Binder variants against a putative pre-16S rRNA nuclease

The target is a putative pre-16S rRNA nuclease from Actinomycetota.

Target sequence: MAEFRRGVRLGIDVGRARVGVARCDPDGMLAVPVETVPRSDESIARILAIAAEYEPLEYVVGLPLNLRGEDTPSTADARAFAAELAARAGAPVRLVDERLSTVTAHAALRQSGRSQKGSRSMVDQVAAVVLLQHAVDSEKRTGSPAGELVPLDQE

Starting minibinder: SFYELAQLMIKTFVLMAFVLKPKEKREALRYFIEAYKTQDIPESVKKDYIVMLKLMLKIIKDQIANGEDEDPDEEEVEELEEEIEEEENQ

Backbone model:
Amino acid sequence: MAEFRRGVRLGIDVGRARVGVARCDPDGMLAVPVETVPRSDESIARILAIAAEYEPLEYVVGLPLNLRGEDTPSTADARAFAAELAARAGAPVRLVDERLSTVTAHAALRQSGRSQKGSRSMVDQVAAVVLLQHAVDSEKRTGSPAGELVPLDQE
Amino acid sequence: SFYELAQLMIKTFVLMAFVLKPKEKREALRYFIEAYKTQDIPESVKKDYIVMLKLMLKIIKDQIANGEDEDPDEEEVEELEEEIEEEENQ
Repeated sequence: MAEFRRGVRLGIDVGRARVGVARCDPDGMLAVPVETVPRSDESIARILAIAAEYEPLEYVVGLPLNLRGEDTPSTADARAFAAELAARAGAPVRLVDERLSTVTAHAALRQSGRSQKGSRSMVDQVAAVVLLQHAVDSEKRTGSPAGELVPLDQE
Repeated sequence: SFYELAQLMIKTFVLMAFVLKPKEKREALRYFIEAYKTQDIPESVKKDYIVMLKLMLKIIKDQIANGEDEDPDEEEVEELEEEIEEEENQ
């Protein structure tokens, strides 16, 4: 019988301009935002520096698919980001499908430009919190880790 | 249970970002501050709960600063901020 794995986790929302970072407590009770990191060649280094404080059990990276479940350029970007993170992190990385959570609605609103100017950084933090909480809630319900494991030896 | 409160809090956080009107945002924040004071919040997540209260407050304050709140109640916002700080410092 599978059971919920205790440990801090980081949730990652990968965007073109910014990367949202969230974390949860070891029991997965409440995901909270940690930081919005600028998207650059240094983004993963910053995420690893954040991770050093929390020693996460794993990273959960959102996988943005369109509403029909098809890959987009954002999907390829998120996969490439997750692969680089997995190669450099000391913990597993999982890709979690965002279509089956409220995060899909937020991603669509963000891409449409409907966010208020002052609330755009909040959108990234909301997305990271929601995808992380969804993943841990799913594991509690099913006893299995959410999403797909990013391979370590592809680099 | 705290599980139910946490689910409500995250759902409300989403609603505050995209749906709720400014007055509804202040009412929601007040609700979660009161829940913190009156419900049995596990010690292990009290700090994280406060982080979420502060984020909710920031959403409200940013909307006022950007002129997106047609009827701001800045006095209520200051009260909510003071209550959060009091709980954080206990």

Nothing here has been tested at the bench; all structures and effects on binding are computed predictions.

1. The first mutant combines p.Ile10Tyr and p.Val51Phe. In the binder's first helix, Ile10 rests against target Leu30, Val129 and Gln133; in its third, Val51 grazes target Val32. The pair is predicted to be very harmful, so the starting design stays. Tyr10 shifts to target Val130 and Gln133, Phe51 meets target Pro33, and binder Met9 loses target Leu30. Reduced packing around Leu30 may be the cost, though either ring could be responsible.

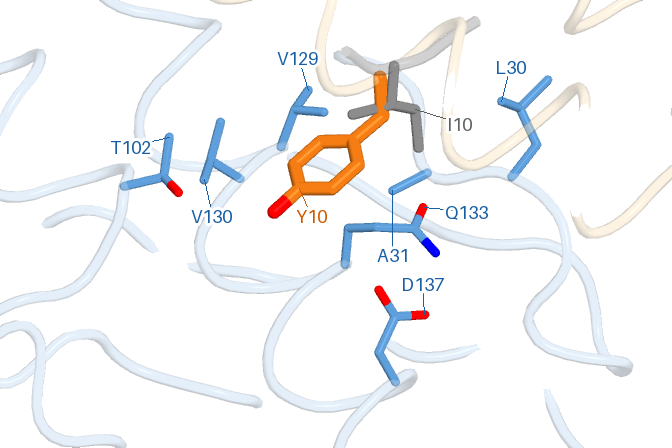
Binder p.Ile10Tyr near target Leu30, Val129, Val130 and Gln133, with the old side chain gray, the new one orange and target residues blue. Throughout, dashed lines are the polar contacts of just the one model drawn; the text follows the consensus of the predictions, so the two can differ.

2. Next come p.Val14Gln and p.Pro42Leu. Val14, in the first helix, lightly touches target Val126 and Val130, while the loop residue Pro42 leans on target Met29. A much weaker binder is expected. The mutant cannot be placed reliably on the target, so its contacts are unknown. A polar amide may sit poorly beside the valines, or the loop may need proline's stiffness.

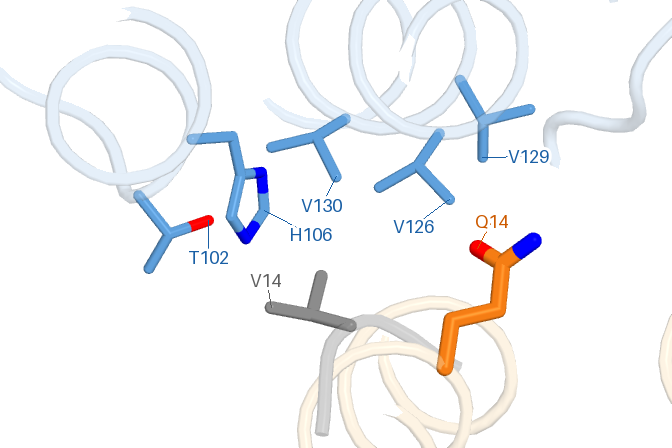
Binder p.Val14Gln, laid onto the earlier design's pose, near target Val126 and Val130.

3. The substitutions p.Ala6Leu and p.Ile59Arg alter marginal contacts: first-helix Ala6 skims target Met29 and Leu30, and third-helix Ile59 skims target Met122. Together they are predicted to destabilize the complex. Leu6 settles against target Met29 and Leu30, and Arg59 meets target Ser119 and Met122 while hydrogen-bonding to the Lys117 backbone. However, binder Met9 loses target Leu30 and binder Ile10 loses target Val129, which may outweigh the gains.

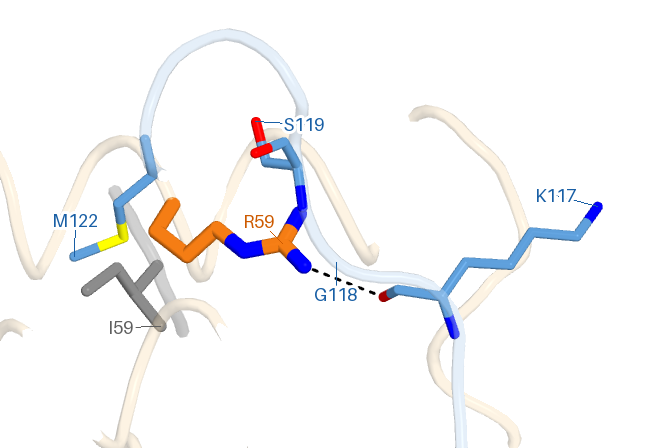
Binder p.Ile59Arg beside target Lys117, Ser119 and Met122.

4. This mutant carries p.Met9Arg and p.Asp62Lys. Met9 lies against target Leu30, whereas Asp62, in the third helix, has no consistent partner. The prediction is a far weaker binder, with no trustworthy bound structure. Arginine may be a poor neighbor for a nonpolar leucine, but the charge reversal at position 62 could also matter.

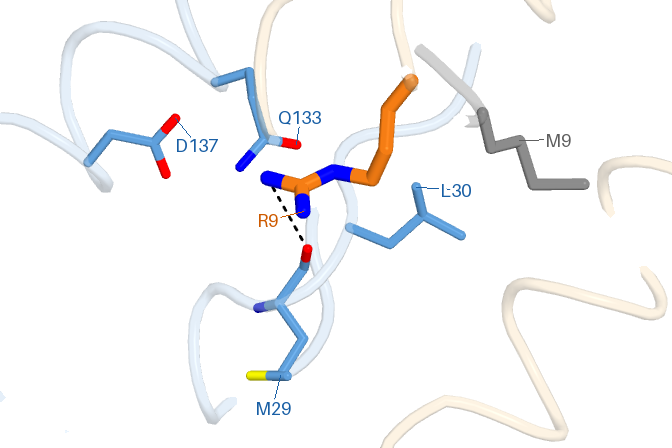
Binder p.Met9Arg with target Met29, Leu30, Gln133 and Asp137.

5. Here p.Phe18His accompanies p.Asp48Val. First-helix Phe18 contacts target Leu109 and Val123. Third-helix Asp48 forms a salt bridge with target Arg23, touches target Val32 and sits near the target's like-charged Asp25. The combination is predicted to be severely destabilizing. No dependable binding geometry emerges. Valine cannot keep the salt bridge, and histidine is more polar than phenylalanine, so either could explain the loss.

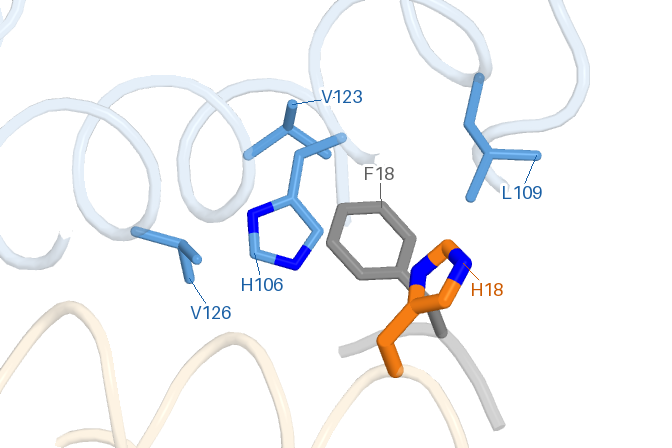
Binder p.Phe18His, laid onto the earlier design's pose, near target His106, Leu109 and Val123.

6. On its own, p.Phe18Trp enlarges the ring that touches target Leu109 and Val123. It is predicted to be harmless but no real help, and the starting design remains the best so far. Trp18 keeps those partners and adds target Gln116 and Val126. The site apparently has room for a larger aromatic group without rewarding it.

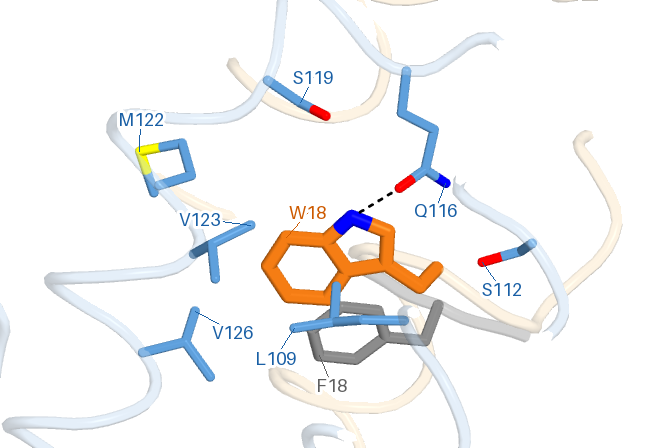
Binder p.Phe18Trp among target Leu109, Gln116, Val123 and Val126.

7. The substitution p.Met52Tyr replaces a third-helix methionine that rests on target Val32. This mutant is expected to be a stronger binder and becomes the best design so far. Tyr52 spreads across target Leu30, Ala31, Val32 and Pro33 and hydrogen-bonds to the Ala31 backbone. Elsewhere, the backbone of binder Ala17 bonds to target Ser119, while binder Met9 loses target Leu30. A broad ring with a polar tip probably suits this stretch of nonpolar side chains and accessible backbone.

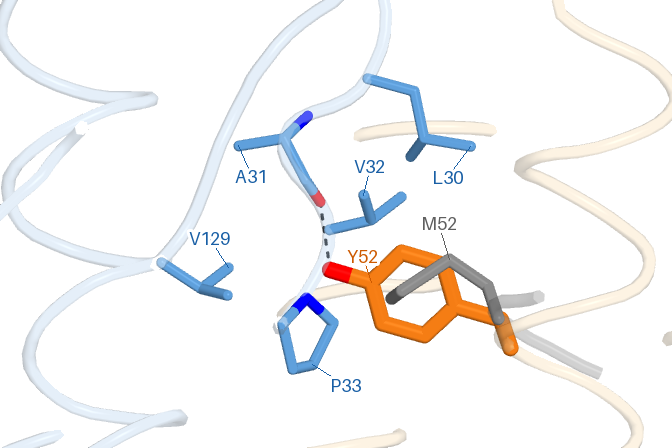
Binder p.Met52Tyr alongside target Leu30, Ala31, Val32 and Pro33.

8. That design now receives p.Tyr52Lys and p.Glu68Ser. Tyr52 covers target Leu30 through Pro33, and the loop residue Glu68 hydrogen-bonds to the backbone of target Lys117. The predicted effect is very harmful. How the mutant would sit is uncertain. A flexible, charged lysine seems a poor replacement for the ring, and serine may be too short to keep the loop's bond.

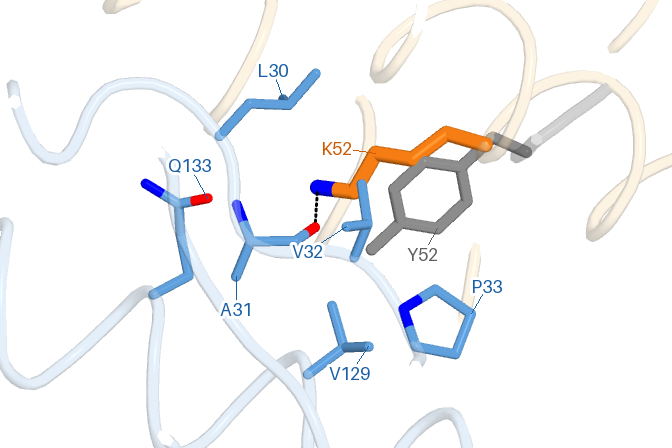
Binder p.Tyr52Lys with target Leu30 through Pro33.

9. Another mutant joins p.Ala6Gly to p.Phe18Tyr. Ala6 brushes target Met29 and Leu30, and Phe18 now contacts target Leu109, Val123 and Val126. Predicted binding is essentially unchanged, and neither substitution is kept. Gly6 still grazes target Leu30. Tyr18 hydrogen-bonds to target His106 and touches target Leu109, Arg110, Ser115 and Val123, while nearby binder backbone bonds to target Gln116. These bonds may merely replace bonds to water, or glycine's low helix preference may cancel a gain.

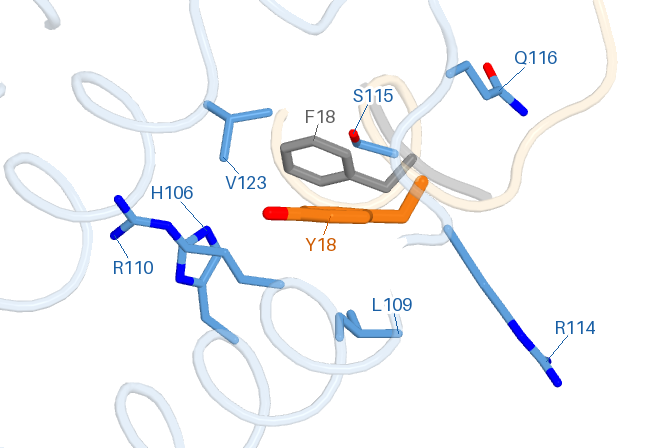
Binder p.Phe18Tyr among target His106, Leu109, Arg110, Ser115 and Val123.

10. The pair p.Lys25Glu and p.Glu68Asp changes hydrogen-bonding residues: second-helix Lys25 bonds to target Gln116, and Glu68 to the backbone of target Lys117. This mutant is expected to bind far more weakly. Its bound arrangement is unresolved. Reversing one charge and shortening the other side chain may release the target loop, though their effects cannot be separated.

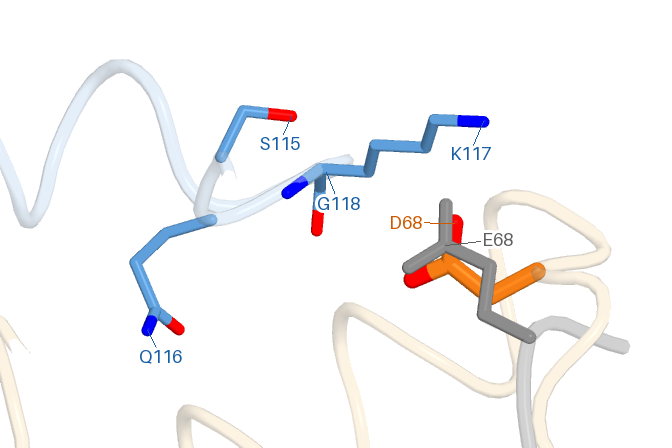
Binder p.Glu68Asp beside target Ser115 through Gly118.

11. With p.Leu15Glu and p.Gln63Ala, the changes fall on first-helix Leu15, which has no lasting target contact, and third-helix Gln63, which just reaches target Gln116. They are predicted to be helpful, and both join Tyr52 in the best design so far. Neither new residue touches the target consistently, so the contacts do not explain the gain.

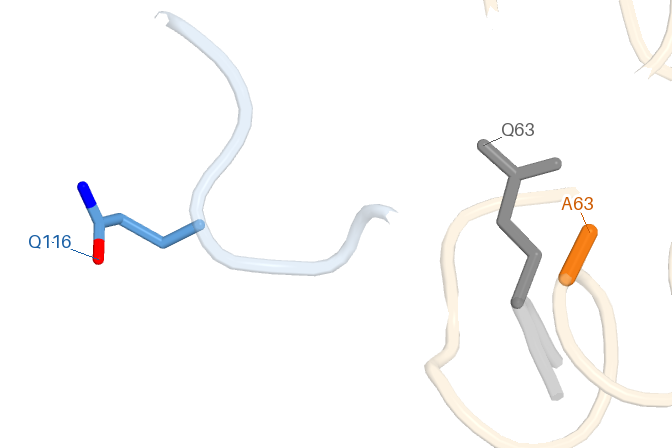
Binder p.Gln63Ala near target Gln116.

12. Next, p.Phe13Leu replaces a first-helix ring that sits against target Pro33, Met122 and Val126. It is predicted to destabilize the complex greatly. Leu13 retains only Val126. Binder Lys58 and Ile59 pick up target Met122, but binder Ile10 loses target Leu30 and Val129, and binder Val14 loses target Val126. The smaller side chain probably leaves a hydrophobic patch underfilled.

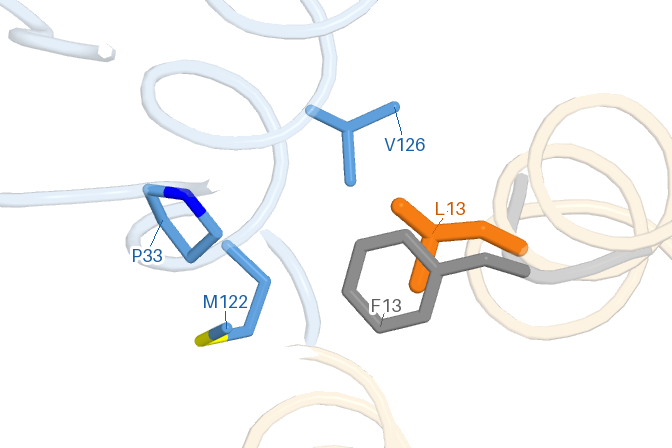
Binder p.Phe13Leu facing target Pro33, Met122 and Val126.

13. The same p.Phe13Leu is now paired with p.Leu55Phe. In the best design so far, Phe13 touches target Pro33, Met122 and Val126, and third-helix Leu55 touches only Pro33. A stronger binder is expected, and both substitutions are carried forward. Leu13 again keeps only target Val126, but Phe55 spans target Pro33, Met122, Gln125 and Val126. Binder Val14, Phe18 and Val51 gain target His106, Val103 and Val32, respectively, though some first-helix contacts lapse. Only Phe55 distinguishes this mutant from the previous one, and it likely compensates by filling the vacated patch from another helix.

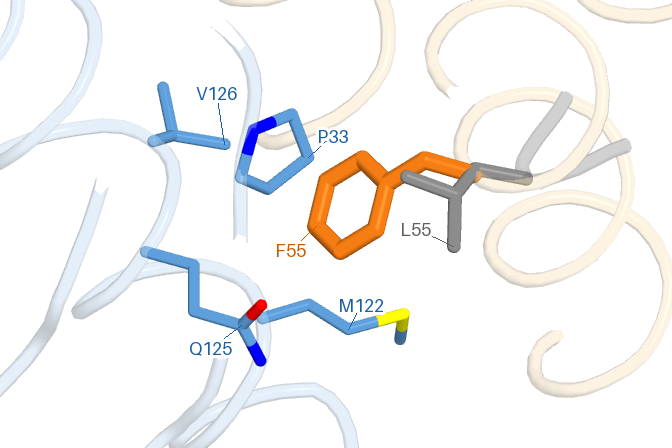
Binder p.Leu55Phe facing target Pro33, Met122, Gln125 and Val126.

14. On this new background come p.Met9Phe and p.Phe55Leu. Met9 only brushes target Leu30, while Phe55 covers target Pro33, Met122, Gln125 and Val126. The pair is predicted to be highly harmful. Phe9 finds no stable partner, and Leu55 gives up target Gln125 and Val126. Leucine at both 13 and 55 probably recreates the gap of mutant 12, although Phe9 may contribute.

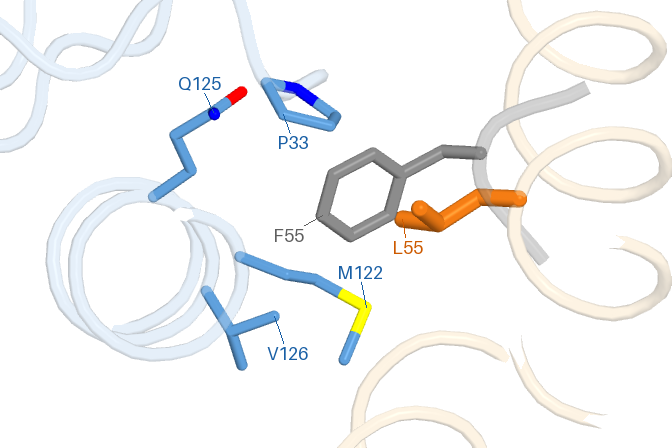
Binder p.Phe55Leu with target Pro33, Met122, Gln125 and Val126.

15. The single substitution p.Met9Leu revisits the methionine at the edge of target Leu30. It is predicted to be neutral and is not retained. Leu9 makes fuller contact with that leucine, which suggests that closer packing here adds little.

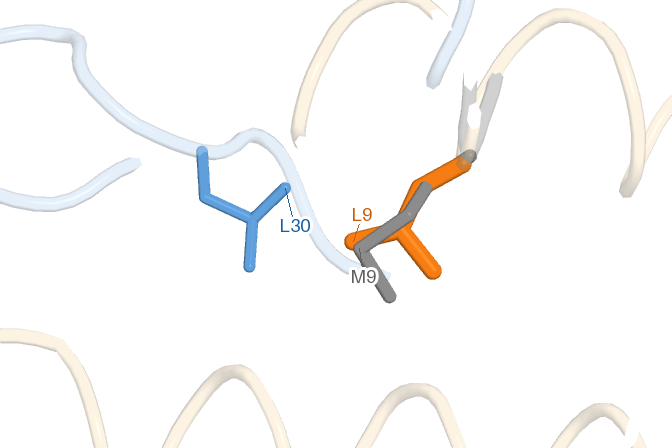
Binder p.Met9Leu next to target Leu30.

16. This mutant has p.Tyr3Arg and p.Asp62Phe. First-helix Tyr3 grazes target Asp137, and Asp62 now lies against target Met122. Binding is expected to stay about the same, so neither is kept. Arg3 has no regular partner, while Phe62 covers target Gly118, Ser119 and Met122. That gain may be offset by losses: the hydrogen bonds from binder Gln7 and Glu68 to target Asp137 and Lys117, and binder Phe18's contact with target Val103.

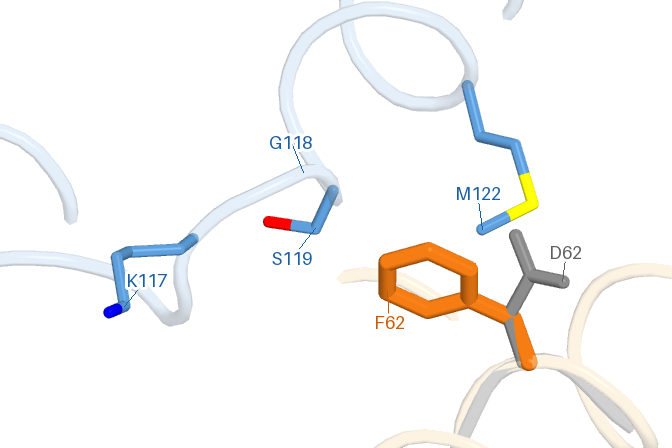
Binder p.Asp62Phe beside target Gly118, Ser119 and Met122.

The best design overall is mutant 13, carrying p.Phe13Leu, p.Leu15Glu, p.Met52Tyr, p.Leu55Phe and p.Gln63Ala. Its interface is modelled with confidence, and it is predicted to be a much stronger binder than the start.

Final sequence: SFYELAQLMIKTLVEMAFVLKPKEKREALRYFIEAYKTQDIPESVKKDYIVYLKFMLKIIKDAIANGEDEDPDEEEVEELEEEIEEEENQ

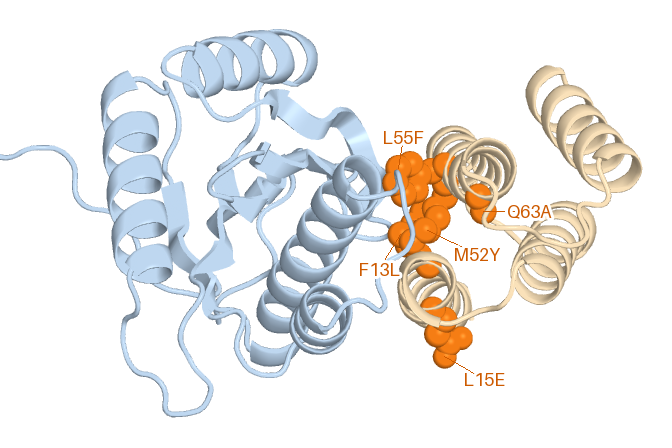
The final complex, with the target pale blue, the binder pale orange and side chains that differ from the start as orange spheres.

The predictions favor a binder that fills the patch around target Pro33, Met122 and Val126 with an aromatic ring. Phenylalanine at binder position 13 or 55 serves, while leucine at both is a combination to avoid. They also favor tyrosine at 52, beside target Leu30 through Pro33, although only its Leu30 contact persists in the final model. Binder position 18, near target Val123, accepts phenylalanine, tryptophan and apparently tyrosine, and position 9 takes methionine or leucine. Binder Glu15 and Ala63 are favored together, for unclear reasons.

Other preferences rest on paired substitutions and are less certain. They point to keeping binder Ile10, Val14 and Pro42, along with Asp48 for its salt bridge to target Arg23 and Glu68 for its reach to the target Lys117 backbone. They argue against putting charged or strongly polar side chains in place of nonpolar contacts, and against adding new contacts at the expense of existing ones.